# Recognizing a strand and its neighboring helices on a bacterial metallophosphoesterase

A site that mixes exposed backbone, nonpolar side chains and carboxylates asks a binder to solve several chemical problems at once. Backbone groups need aligned hydrogen-bond partners, nonpolar groups need a complementary shape, and charges need either water or a polar replacement for it. A metallophosphoesterase family protein from Chromobacterium piscinae presents such a site, approached here by an 81-residue minibinder with one strand and three helices. None of these binders has been made or assayed, and all structures and binding effects are predictions.

Target sequence: MLVAIISDIHSNYDALKSTLADAEMLGVELYIFCGDMLGYYYMPNECIESLKKNNYIAIRGNHDQIFIDSLVDNKGSDEYRKKYGSSLDITKSVITEENLEWIISLPGHANVTLDGFRIGIFHGSHNSIDEYLYRDVVIERHDDIKKLDFDLICFGHTHHPFHIKIEDKIILNPGSVGQPRNRQPGAHWALLDTMTHEINLMISSYDSSHLISECLKRDPKISYLHEVLVRI

Starting binder: MKIEVEYPEETEEELIRNGEILKKFVFKDLRLYERLNPRFKEQASRSGKEETWDKVYKKVMEFRDRHRDRGDRDRDRDRDR

The binder's strand pairs with the target's strand around N111 and T113. Its first two helices cover a helical surface that includes the target's nonpolar V72, L100 and I104 and acidic E97 and E101. Each mutant is compared with the baseline, the best design so far, and substitutions always refer to the binder.

## The strand, its flanking loops and the helical face

P8G+H67N is computed to be favorable. The binder's P8 rests against target H109, whereas G8 forms a backbone-to-backbone hydrogen bond with that residue. Glycine has the amide hydrogen and flexibility that proline lacks, so it may let the strand pairing run further. Position 67 has no lasting target contact in either form, making G8 the likelier contributor, though its effect is not isolated. Both substitutions enter the baseline.

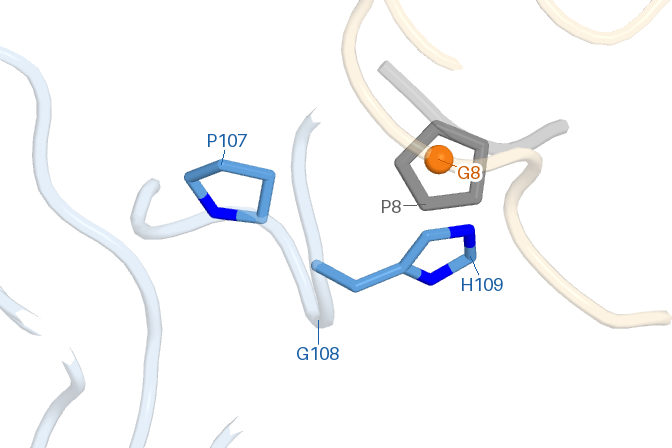
P8G beside target P107, G108 and H109, with the old side chain in gray, the new residue in orange and the target in blue. Throughout, dashed lines are the polar contacts of just the one model drawn; only those that persist from model to model count as bonds in the text.

With E4H+R17K, predicted binding is far weaker. In the baseline, binder E4 pairs through its backbone with target T113, while R17, on the first helix, lies against target I68 and forms a salt bridge with D69, close to the target's like-charged R60. The mutant cannot be placed reliably on the target, so the loss cannot be traced to either substitution.

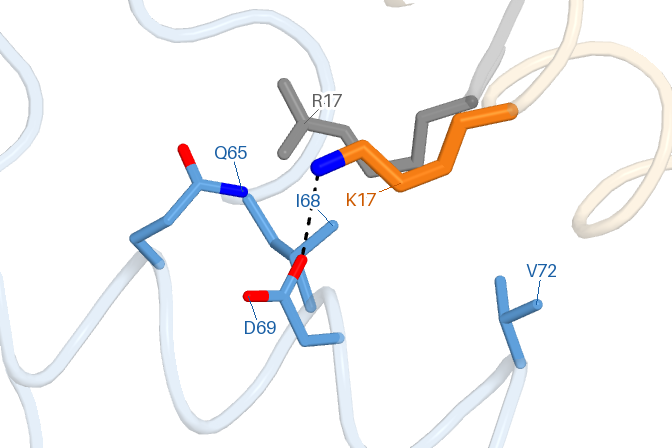
R17K with target Q65, I68, D69 and V72.

K2P+R17Y+R39K is far inferior by the score. It alters binder K2, whose backbone bonds to target D115, along with the arginines that pair with target D69 and E101. No dependable bound structure emerges. Proline could distort the approach to the strand, but that is conjecture when three positions change together.

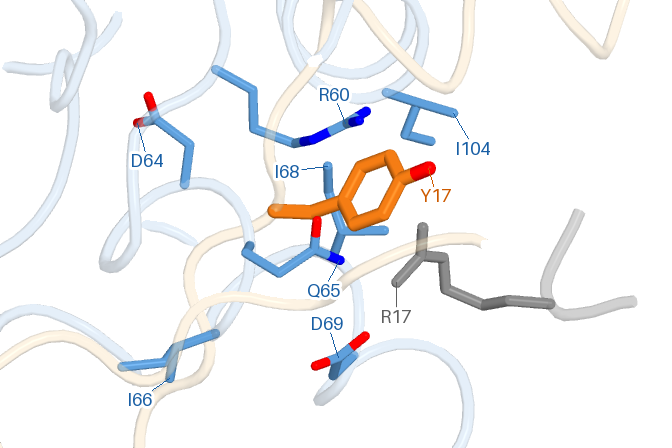
R17Y, superimposed on the earlier design's pose, near target R60, Q65, I68 and D69.

E10F+R17F is predicted to weaken binding greatly. The binder's loop residue E10 only grazes target R60 and P107, and phenylalanine at position 17 has no polar group to offer target D69. Leaving that carboxylate without a partner may contribute, although the mutant's position is too uncertain to show new contacts.

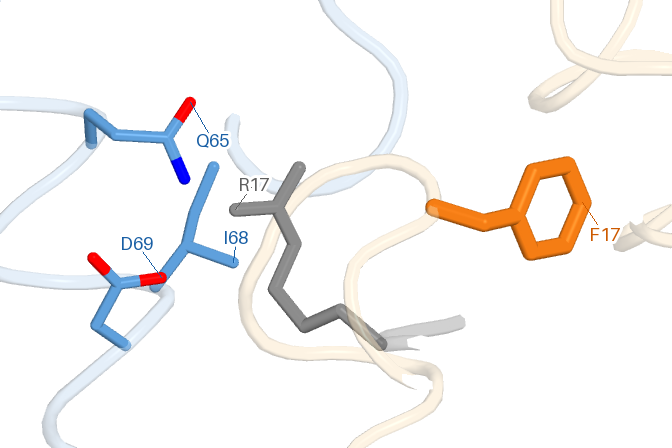
R17F, overlaid on the earlier design's pose, with target Q65, I68 and D69.

D29R+F40V+Q43P is computed to be strongly unfavorable. Binder D29 sits near the like charge of target E97, so reversing its charge looks attractive on paper. However, valine also shrinks the side chain covering target I104, and proline enters the second helix where Q43 hydrogen-bonds to the backbone of target S105. Lost packing and a disturbed helix are plausible causes, but there is no trustworthy complex in which to check them.

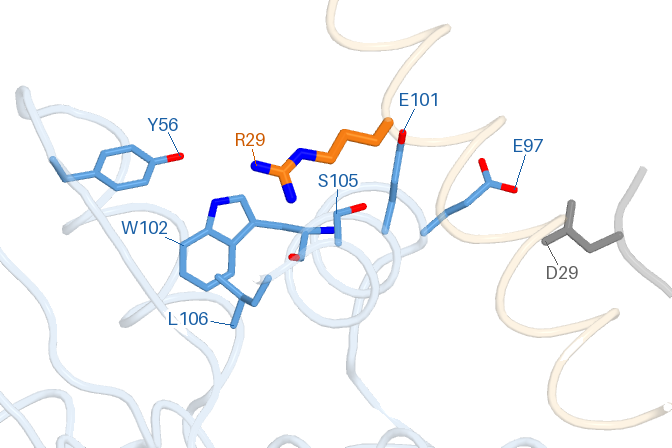
D29R, placed on the earlier design's pose, with target residues including E97, E101 and W102.

Predicted binding is improved by E10L+D72E. The glancing contacts of binder E10 with target R60 and P107 disappear, and L10 makes no persistent ones in their place. Position 72, on the binder's third helix, has no stable target partner before or after, and a salt bridge from binder E14 to target R60 is lost. The contacts do not explain the gain. Both substitutions are carried forward.

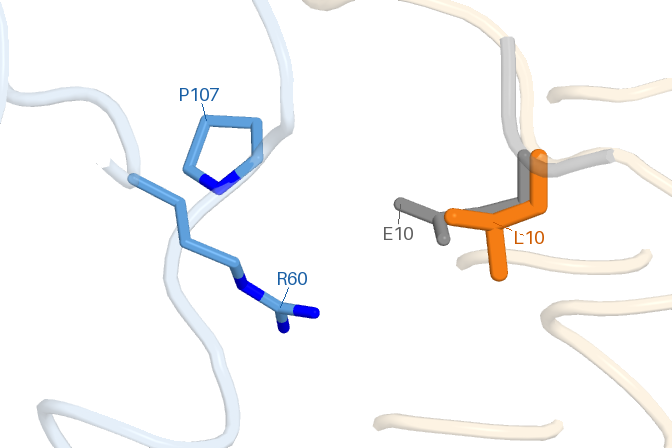
E10L near target R60 and P107.

## The target's carboxylates D69 and E101

R17Y+R39K+K55R is inferior by the score. Binder Y17 exchanges the salt bridge with target D69 for a hydrogen bond and reaches target V72. K39 keeps the ion pair with target E101 but gives up packing against S105, and the binder's M1 loses touch with target T194. Position 55 makes no sustained contact as either residue. This mixture of gains and losses points to no single cause.

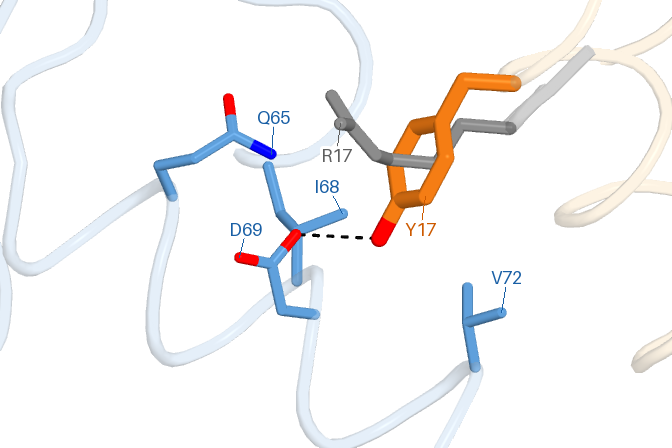
R17Y among target Q65, I68, D69 and V72.

R17Y+N37A+R39K is predicted to strengthen binding, and all three substitutions join the baseline. In place of the arginine salt bridge, binder Y17 hydrogen-bonds to target D69 and lies against both D69 and V72, while K39 retains the salt bridge with target E101. Tyrosine seems suited to this border, offering a hydroxyl to the acid and a ring to the valine.

Yet the preceding mutant has the same Y17 and K39. The difference lies in adding N37A and omitting K55R, at positions that do not steadily touch the target. Alanine may stabilize the second helix, but the interface alone does not account for the reversal.

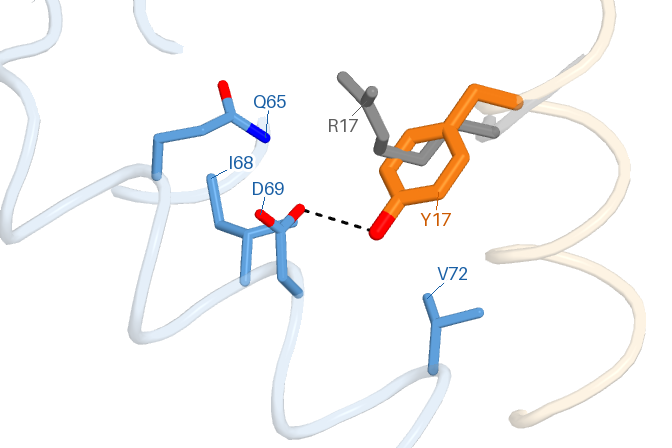
R17Y, here from R17Y+N37A+R39K, with target Q65, I68, D69 and V72.

## The strand edge and the surface around target L100

I3P+K24V leaves predicted binding essentially unchanged, and the baseline stays. P3 contacts target L114 as isoleucine does. V24 still touches target V72 but lacks lysine's hydrogen bond to its backbone, and the binder's M1 releases target M1, L114 and D115. These contacts appear dispensable in this setting.

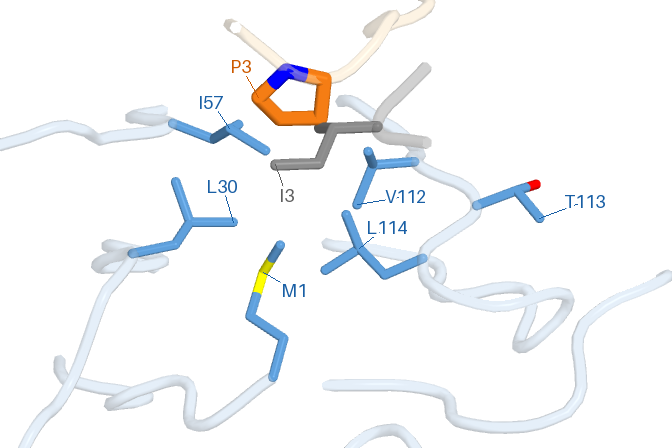
I3P with target residues including L30, V112 and L114.

E4Y+F25W is computed to be highly unfavorable. Position 4 keeps its backbone bond to target T113. On the first helix, F25 spans target L100 and I104, whereas W25 contacts L71 and L100, and binder L32 no longer meets target E97. The larger ring may fit poorly where phenylalanine reaches I104, although a cost from Y4 cannot be excluded.

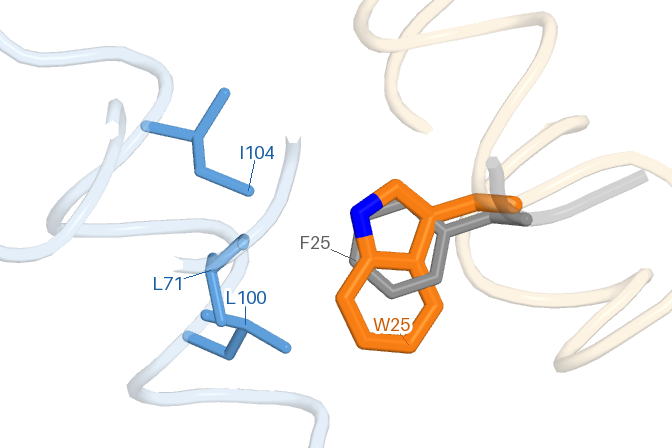
F25W with target L71, L100 and I104.

For E4D+Y33F+D65E, the computed effect is about neutral, and nothing is adopted. D4 loses the backbone bond to target T113 and merely brushes N111 and V112. Binder K2 loses its backbone pairing with target D115, and binder M1 leaves L114 and D115, while I3 gains contact with target L30. Binder positions 33 and 65 have no regular target partners. The start of the strand seems able to loosen, perhaps with the new packing as compensation.

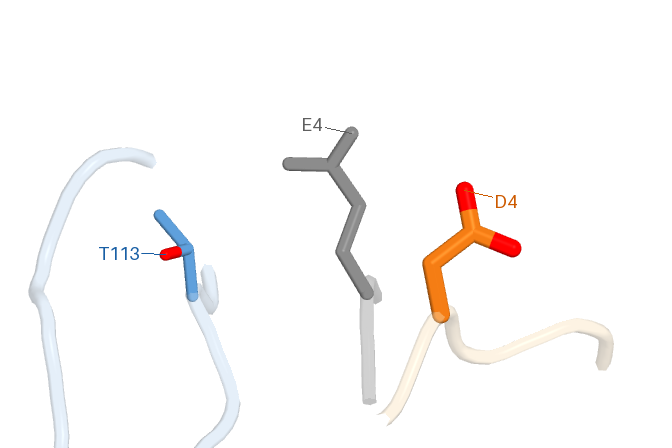
E4D next to target T113.

Predicted binding is reduced by E4F+Y7L+R31S. F4 preserves the backbone bond to target T113, but L7 reaches only target P107, where tyrosine also covers A110. On the second helix, S31 offers target E97 a hydrogen bond in place of arginine's salt bridge and packing. Either shorter side chain could be responsible, and so could the aromatic residue at position 4.

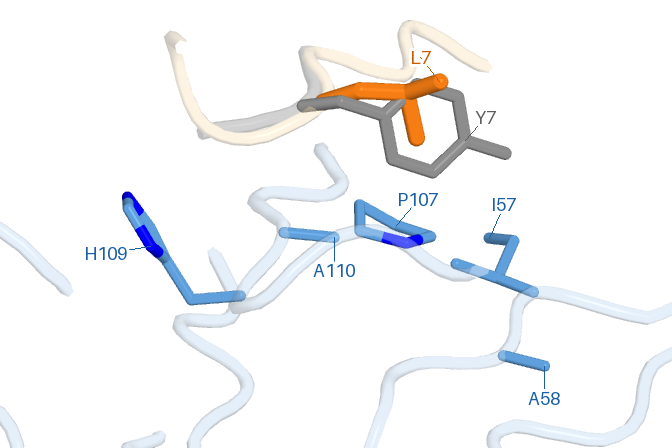
Y7L with target residues including P107, H109 and A110.

Y7E+L32Y is predicted to weaken binding sharply. Glutamate puts a charge where the binder's ring covers target P107 and A110, and tyrosine adds bulk where L32 fits against target E97, L100 and E101. Burial of a charge and crowding are both reasonable suspects, but the mutant yields no credible binding geometry to distinguish them.

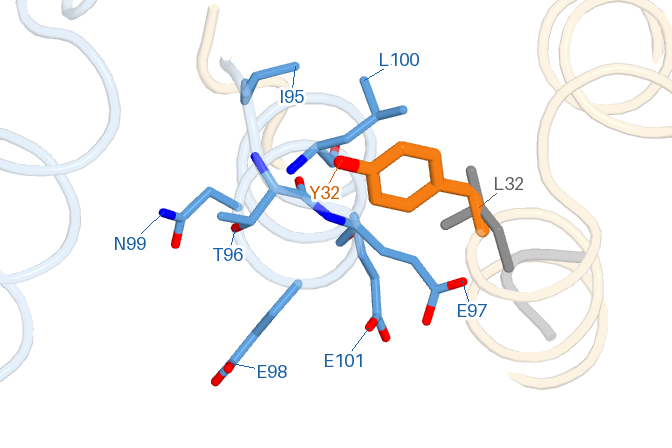
L32Y, superimposed on the earlier design's pose, near target E97, L100 and E101.

K24L+F25R is far inferior by the score. Leucine cannot reproduce the hydrogen bond from binder K24 to the backbone of target V72, and arginine brings a charge to the nonpolar site on target L100 and I104. The mutant's placement is unresolved. Because I3P+K24V loses the same hydrogen bond with little effect, F25R is the more probable cause.

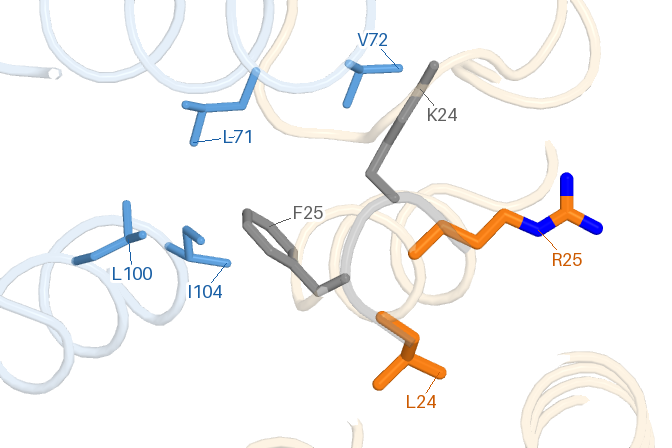
K24L and F25R, overlaid on the earlier design's pose, with target L71, V72, L100 and I104.

With I3P+E4D+K24V, predicted binding is about the same, so the baseline is retained. P3 now contacts target L30 and V112 as well as L114, and V24 stays against target V72 without the hydrogen bond. Backbone pairing with target T113 and D115 is lost, as is the packing of binder M1 on L114 and D115. This end of the binder again appears to tolerate more than one arrangement.

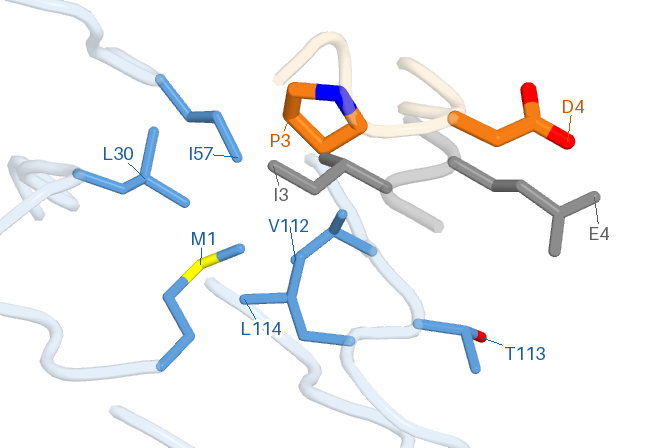
I3P and E4D with target residues including L30, V112, T113 and L114.

V5H+K24W is computed to be very unfavorable. H5 keeps valine's contact with target I57 and adds V112, while W24 shifts both packing and hydrogen bonding from target V72 to L71. The binder's first residues rearrange much as in the neutral mutants containing E4D, so that movement is unlikely to be the whole cause. A polar imidazole on a nonpolar surface, or a bulky indole on the helix, may be costly despite making contact.

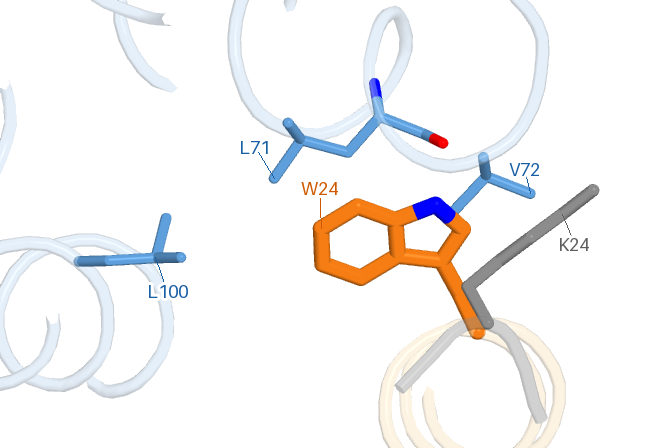
K24W with target L71, V72 and L100.

## The whole interface

The best design combines P8G+E10L+R17Y+N37A+R39K+H67N+D72E. Its predicted binding is far stronger than that of the starting binder, and its interface is modelled with confidence.

Final binder: MKIEVEYGELTEEELIYNGEILKKFVFKDLRLYERLAPKFKEQASRSGKEETWDKVYKKVMEFRDRNRDRGERDRDRDRDR

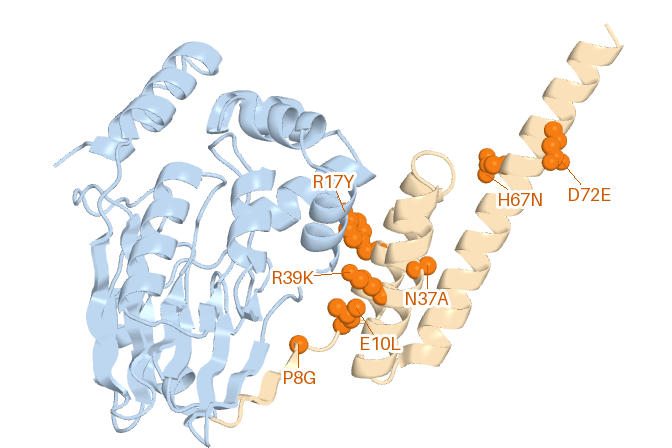
The final complex, with the target in pale blue, the binder in pale orange and side chains that differ from the start as orange spheres.

Along the target's strand, the predictions favor backbone pairing from binder E6 to target N111, extended to target H109 by glycine at position 8. They favor a compact nonpolar residue at position 5 against target I57 and tyrosine at position 7 over target P107 and A110. The binder's first four residues can shift with little effect, although every mutant with proline at position 2 or an aromatic ring at position 4 fares worse.

On the helical face, the predictions favor a nonpolar cluster of binder I21, F25, L32, L36 and F40 over target L100 and I104. Around it, the binder's basic R31, R35 and K39 meet target E97 and E101, and Y17 serves both target D69 and V72, though its benefit is not established apart from the accompanying substitutions.

The changes to avoid are charge or extra bulk in that cluster, a smaller residue at position 40, proline in the second helix, and polar or charged replacements for V5 and Y7. Each of these cautions is inferred from mutants with several substitutions. Overall, the predictions favor closely fitted nonpolar side chains beside a paired strand, with polar partners for the surrounding carboxylates.